Researcher: The target is general stress protein 69 from Micrococcus. Its site combines arginine-rich helices and loops with exposed nonpolar side chains.

The target sequence is: MTSPLTDVTDLLTRRPLGSELQASGLGVGTARLGAFWQGRGVREGARTLEAALDLGVTLVDTADVYARGIAERLVGRAVATRPDVAVMTKAGLLKTPQALVAASRATGTRPSPSGLKTSAAAGRCFHPGYLRWALEGSLRRLRMEHIPVYLLHEPELSDVQDPQVVEAMTGFVREGLVGAWGVSTPDPQVAVAALDLPGTPWVQALAGPDHAALADRLTEHPRRGQAVLVGIGALGDGALVPELAERTGLPGSDVVVSLLDRAIVRMRPDAVLLGMSTAEHAVRNLARLRAGAPLLDGPTLERLLTPGEEPTA

The starting 68-residue minibinder is: DSETKEILEVLIDVLEDDYDFLAENDDDDFEFEDIIEDFIELIEDLAELYGLDPGEIIAYLKKYMKKR

Predicted starting complex, target first:
Amino acid sequence: MTSPLTDVTDLLTRRPLGSELQASGLGVGTARLGAFWQGRGVREGARTLEAALDLGVTLVDTADVYARGIAERLVGRAVATRPDVAVMTKAGLLKTPQALVAASRATGTRPSPSGLKTSAAAGRCFHPGYLRWALEGSLRRLRMEHIPVYLLHEPELSDVQDPQVVEAMTGFVREGLVGAWGVSTPDPQVAVAALDLPGTPWVQALAGPDHAALADRLTEHPRRGQAVLVGIGALGDGALVPELAERTGLPGSDVVVSLLDRAIVRMRPDAVLLGMSTAEHAVRNLARLRAGAPLLDGPTLERLLTPGEEPTA
Amino acid sequence: DSETKEILEVLIDVLEDDYDFLAENDDDDFEFEDIIEDFIELIEDLAELYGLDPGEIIAYLKKYMKKR
């Protein structure tokens, strides 16, 4: 049984997550690691991940689509000598020609050449045959025989409610290929529905400032105690931290810790994710996290997040 | 034809990305072999789906890489 986080002060302490895992309450997100398009190379991605793990993070979140599998390769290398690190990965978004071909084979369709060239408009596939192909790819890239947590990546409500999808994912657990499964979703309806999945579902749900109503629904859900709830997107979009830092005169890392603490207080998740782009950002944010309570108290931060409010002098 | 040209463009885009990754990460034989095997499987899959000769595709891509 997992006890929800209460505030930011114990995020690096290892804790039970579901029945079989122990990891830090803070996880590192890897969506921005290894992306060639952003001028960040493989080496910076590796250094960033290594820095977070060396500073006490023992929960890592990745996905097969992050940097077309490069993020999973970096994670696999980084955790190879760190058996205490738990890994979550995801499948279902079609962002590569390989994924489109595999989905086409599983569904008996034929992709168009123009569809094969798109990277941003890729569809989704949760057909059981596709999910097995994707899982096998993730196992290879991560260099694992067993993935601790395997998630449907941004499924529709109908996918979460599809018995064939549920059976495929439950089957991977029975086969010993994954330890637990669940959903990562930006959709409030999907997040709430995922708490009704059998066993101990893992649910990654939005924890940012615009999602207070979702936080209430998840916290009050009758099956909240049977799930592992992971807060994602606690920092909002890429503009929120710089904007609040400018408005308050505080360093970005103080704003980061304040937003994480807010997400924890509102959502009461079992874990929360922090995305990191560079080793310098990882070191700075984790050092600030260890330094103590946030400088923006809850009431002040809520006023700053309310549209039309001006900070008091 | 135009369909064949589009398939080759898809493969070139993947090849360029794989090359760039391997150039930055050339000290891991496992990743090199896995990435090459995955790319060969893509060539074979697309050749089958579009009625193309995988050997001719591979020859074309080898010429492309020599000019790079």

Modeller: All structures and outcomes here come from comparing computed complexes, not from measurement. Each round modifies the baseline, the best design so far.

Researcher: Are the binder replacements N25→Q, I35→D and Y50→I a predicted gain or loss?

Modeller: Seemingly a large loss. Originally, N25 touches target V42 and R77, I35 rests against target R73, and Y50 meets the target's R110–P113 loop. The variant cannot be placed reliably, so the cause is unclear.

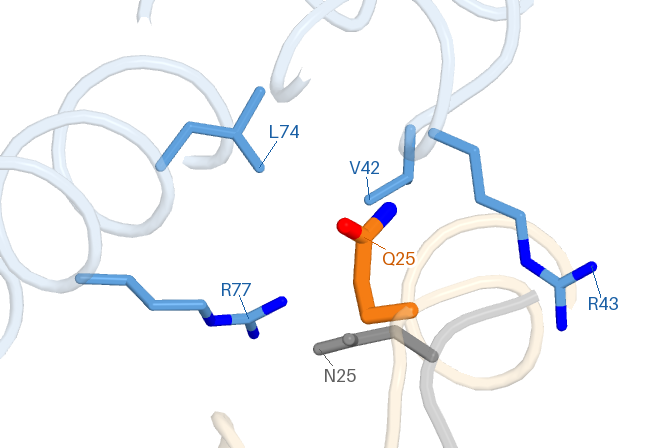
N25→Q overlaid on the earlier pose, with the old side chain gray, the new orange, and target V42, R43, L74 and R77 blue. Each close-up shows one of several predicted models, with close polar atoms joined by dashes; the text counts only contacts that most of the models share.

Researcher: How would you classify D17→W, I35→E and Y50→M?

Modeller: Strongly affinity-reducing, as predicted, with no dependable pose. Tryptophan cannot reproduce D17's salt bridge to target R68, and positions 35 and 50 again lose their original side chains. Any of these could matter.

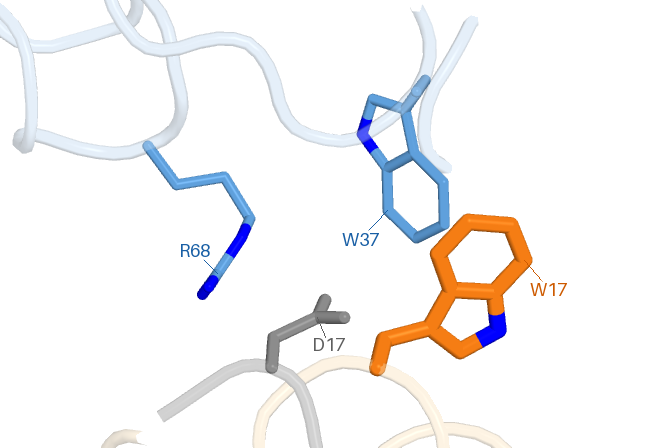
D17→W overlaid on the earlier pose, beside target W37 and R68.

Researcher: Does the variant with F21→Y, E31→R and L42→M bind more tightly than the baseline?

Modeller: No, predicted binding is far weaker. The pose shifts: Y21 still lies against the target, but M42 loses target P97, and E31's salt bridges to target R77 and R143 vanish. Placing arginine among arginines plausibly causes repulsion.

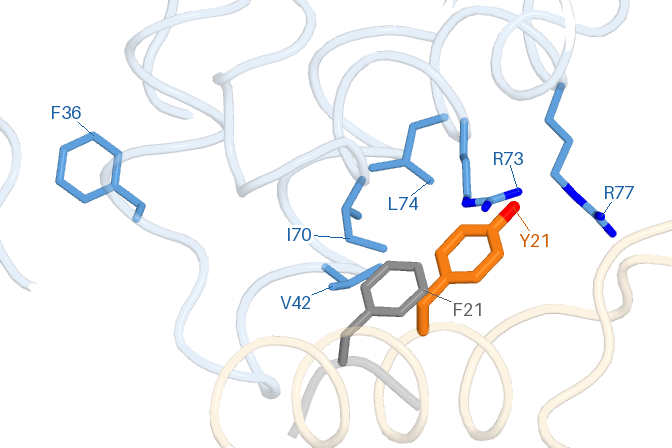
F21→Y with target F36, V42, I70, R73, L74 and R77.

Researcher: Rate E9→Q, E24→R and L46→E for predicted affinity.

Modeller: Strongly negative, most likely. E9 originally pairs with target K117, E24 contacts target V42, and L46 grazes target V101 and L116. Removing acids near a basic surface or charging a nonpolar position could hurt, but the new pose is too uncertain to tell.

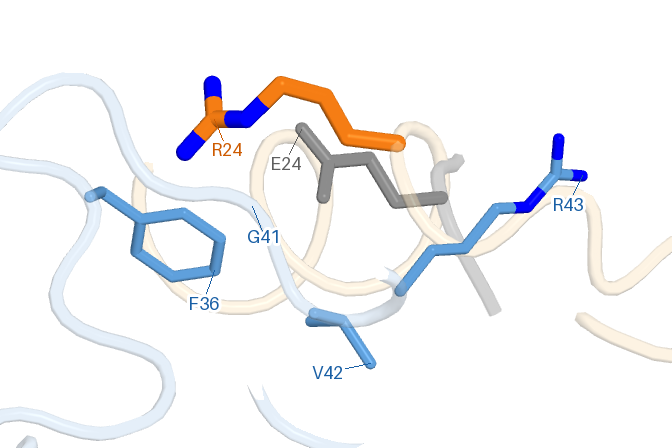
E24→R overlaid on the earlier pose, near target F36, G41, V42 and R43.

Researcher: With E6→W, V14→E and D18→R, does the binder retain less affinity?

Modeller: Yes, it is predicted to retain less. W6 extends beyond target P113 to S114 and K117, and E14 pairs with target R68. However, R18 brings positive charge near that same arginine, which may outweigh those additions.

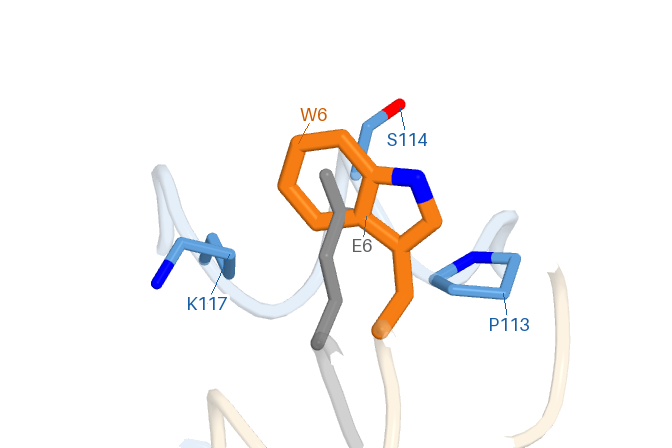
E6→W with target P113, S114 and K117.

Researcher: Do E3→D, F21→H and F30→G amount to a gain or a loss?

Modeller: A predicted loss. The shorter D3 drops the salt bridge to target R110, and G30 no longer touches target R143. H21 abandons phenylalanine's contacts with target F36, V42, I70 and R73, suggesting that this patch prefers a larger, less polar ring.

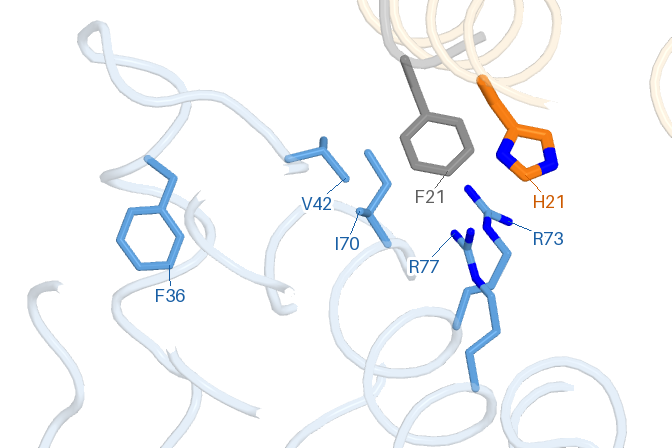
F21→H with target F36, V42, I70, R73 and R77.

Researcher: Classify F21→Y, N25→F and F30→E.

Modeller: Affinity-enhancing in the prediction, so this becomes the baseline. Y21 keeps most of phenylalanine's packing and hydrogen-bonds to target R77. F25 exchanges asparagine's hydrogen bond for broader coverage of target V42, L74 and R77, while E30 leaves target R143. The two rings plausibly suit these nonpolar residues and arginine stems, though neither is tested alone.

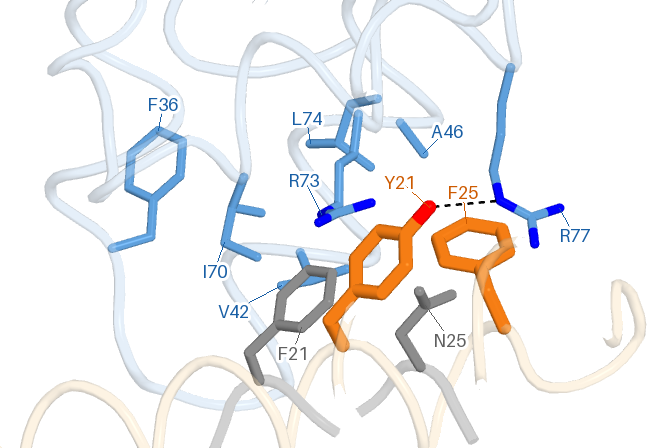
F21→Y and N25→F with target V42, I70, R73, L74 and R77.

Researcher: Do E16→T, I35→E and D45→Q tighten binding?

Modeller: No, modelled binding is much weaker. Position 16 has no steady contact either way. E35 gains a salt bridge to target R73, while Q45 loses one to target R105 and binder E24 loses one to target R43. Every variant with an acid at 35 has fared badly, so that position may need nonpolar character.

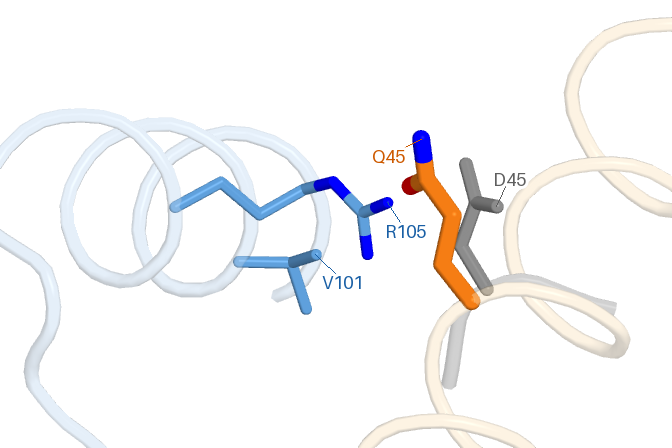
D45→Q with target V101 and R105.

Researcher: How do E9→W, E31→Y and D34→E rate?

Modeller: Most likely negative for predicted affinity. Position 9 still only brushes target K117, and E34 keeps target R73 while trading R140 for R143. Y31 lies against target R73, R77 and R143 but cannot replace glutamate's salt bridges to them, a likely cost.

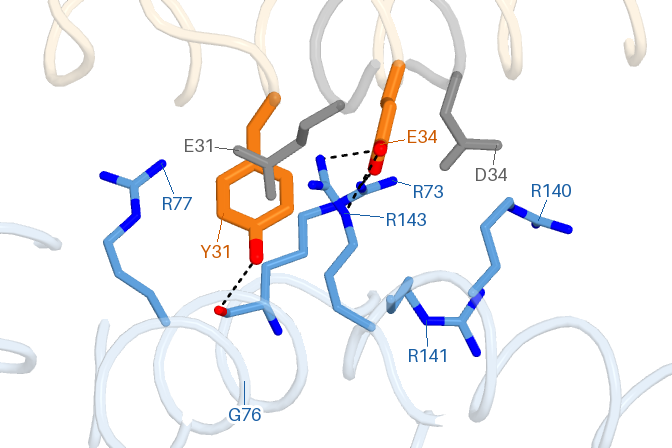
E31→Y and D34→E with target R73, R77, R140 and R143.

Researcher: Do E6→I, D18→N and D45→S leave less affinity?

Modeller: No, the variant is predicted to hold more, and all three carry forward. I6 adds target K117 to its contacts with P113 and S114. N18 gives up a marginal touch on target I70, and S45 replaces the salt bridge to target R105 with a hydrogen bond. Nonpolar packing at 6 may help, but its share is unresolved.

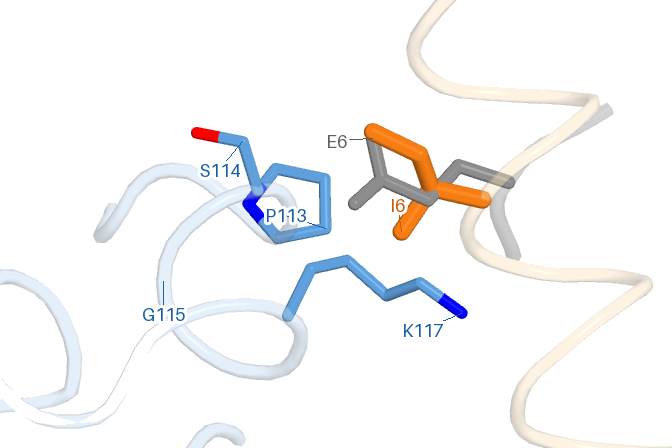
E6→I with target P113, S114, G115 and K117.

Researcher: Are E3→T, E24→V and D38→E a gain or a loss?

Modeller: Seemingly a wash in the prediction, so the baseline stays. T3 and V24 lose salt bridges to target R110 and R43, respectively. E38 trades a hydrogen bond with target Q98 for salt bridges to target R73 and R140, perhaps compensating.

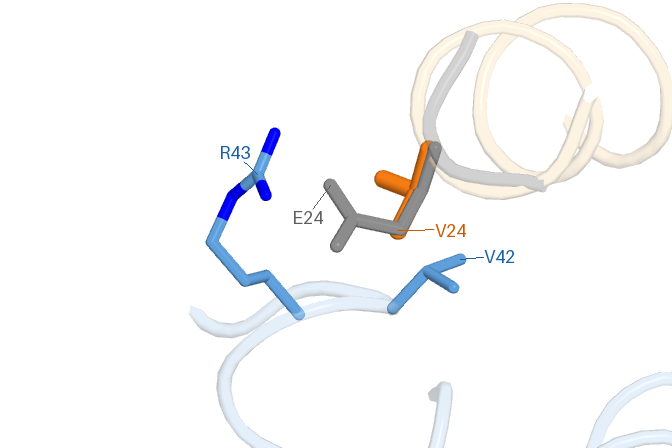
E24→V with target V42 and R43.

Researcher: How would you class E41→D and L49→I?

Modeller: Neutral for computed affinity, and neither is kept. Position 41 has only a glancing contact with target R105 to lose. I49 preserves packing against target V101 and the backbone hydrogen bond to target R110, so either branched side chain seems acceptable.

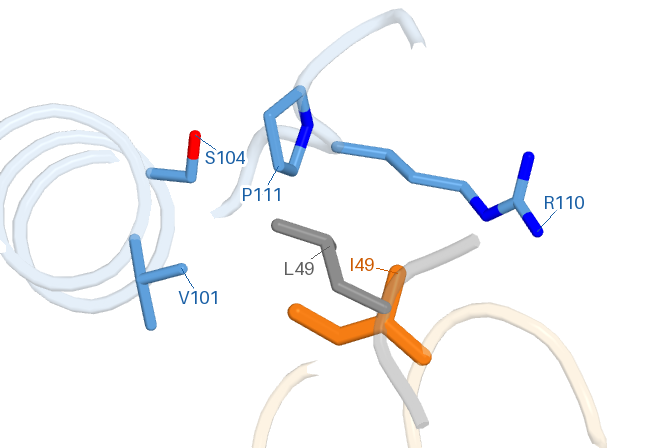
L49→I with target V101, S104, R110 and P111.

Researcher: Is binding tighter with V10→A and I35→M?

Modeller: Yes, it is predicted to be tighter, making this the baseline. A10 still touches target P97 and L116, and M35 still meets target R73. Elsewhere, binder I6 reaches target L116 and binder D20 engages target V42, although binder D34 loses its salt bridges. Small alanine and flexible methionine may let the helices settle differently, but their own contacts do not explain the gain.

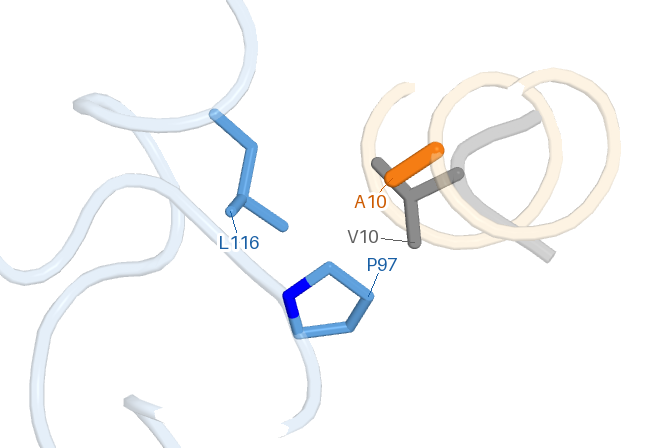
V10→A with target P97 and L116.

Researcher: Rate V14→S, E31→Q and Y50→T.

Modeller: Negative, most likely, for modelled affinity. S14 loses target P97, and Q31 offers hydrogen bonds where glutamate forms salt bridges. T50 loses tyrosine's packing against target L100, R110 and P113, along with its hydrogen bond to the target's P111 backbone. Lost bulk and lost charge could both contribute.

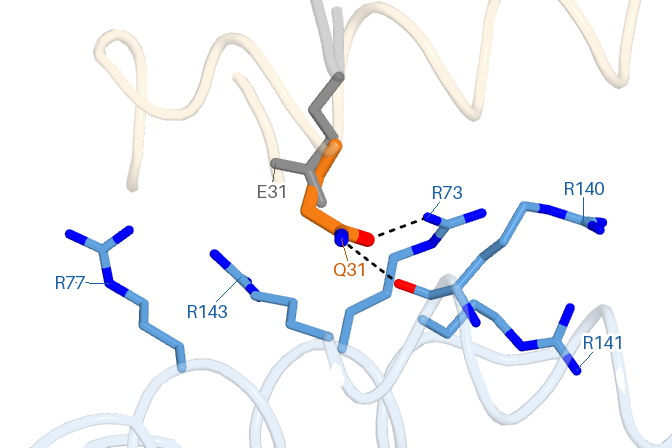
E31→Q with target R73, R77, R140, R141 and R143.

Researcher: Does the variant with I6→A, I7→V and A10→V retain less affinity?

Modeller: Yes, less is predicted. V7 keeps target P113, and the restored V10 adds target K117, but A6 loses isoleucine's reach to target L116 and K117. This stretch may prefer its bulk at binder position 6 rather than 10.

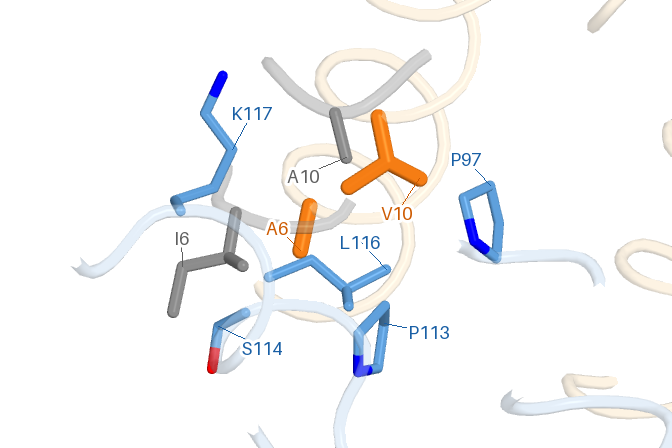
I6→A and A10→V with target P97, P113, S114, L116 and K117.

Researcher: Would you call E24→F with D27→Y a gain or a loss?

Modeller: A predicted loss. F24 still touches target V42 and R43 but loses the salt bridge, and Y27 forfeits the pairing with target R77. Since an earlier variant tolerates valine at 24, suspicion falls on the lost charge at 27 or phenylalanine's bulk.

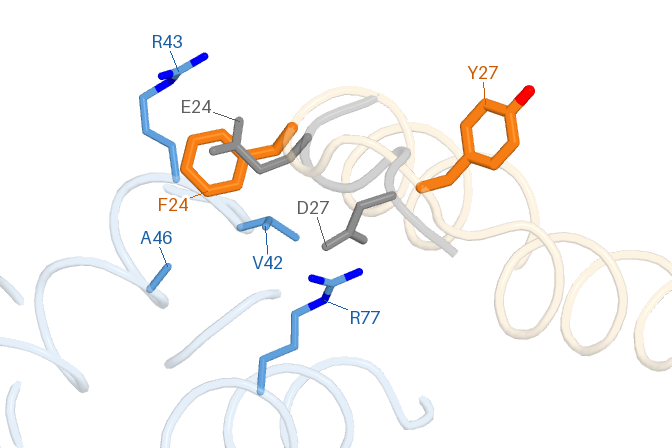
E24→F and D27→Y with target V42, R43, A46 and R77.

Researcher: Classify D20→E with L46→F.

Modeller: Predicted to be neutral, leaving the baseline unchanged. E20 adds target F36 and G41, and F46 adds target L100. Meanwhile, binder Y50 loses that leucine and binder I6 loses target L116, so the packing may simply be redistributed.

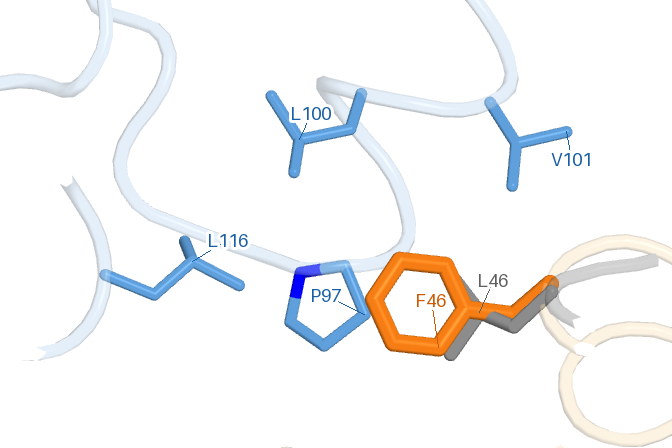
L46→F with target P97, L100, V101 and L116.

Researcher: Which design is best overall?

Modeller: The one carrying E6→I, V10→A, D18→N, F21→Y, N25→F, F30→E, I35→M and D45→S, which is predicted to bind far better than the start.

Its sequence is: DSETKIILEALIDVLEDNYDYLAEFDDDDEEFEDMIEDFIELIESLAELYGLDPGEIIAYLKKYMKKR

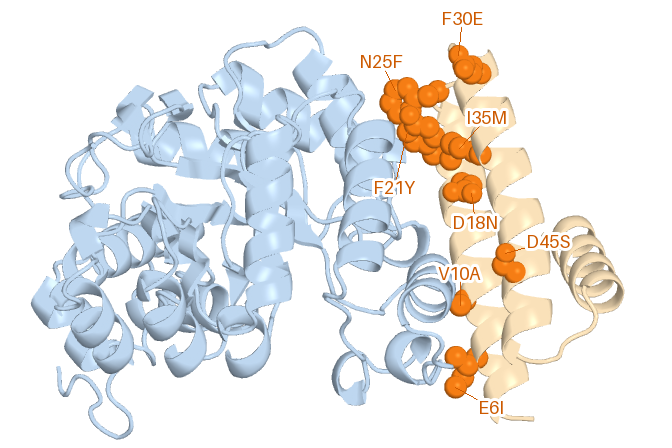
The final complex, with the target pale blue, the binder pale orange, and side chains that differ from the start as orange spheres.

Researcher: What does this target want from a binder?

Modeller: The predictions favor nonpolar packing at both ends of the site. At one end, the binder's aromatic Y21 and F25 together cover target V42, I70, L74 and R77, with M35 against target R73. At the other, binder I6, small A10 and V14 line target P97 and P113–K117. Binder leucines 42, 46 and 49 follow the target helix around V101, and Y50 supplies both a ring and a hydrogen bond to the adjoining target loop.

They also favor acids facing particular arginines: binder E31 toward target R73, R77 and R143, binder D17 toward target R68, and binder D27 toward target R77. Small, polar serine suffices at 45.

The predictions argue against arginine at binder positions 18 or 31, removing the acids at 27 or 31, introducing an acid at 35, and shrinking 6, 21 or 50. Because the replacements come in groups, each of these preferences remains an inference.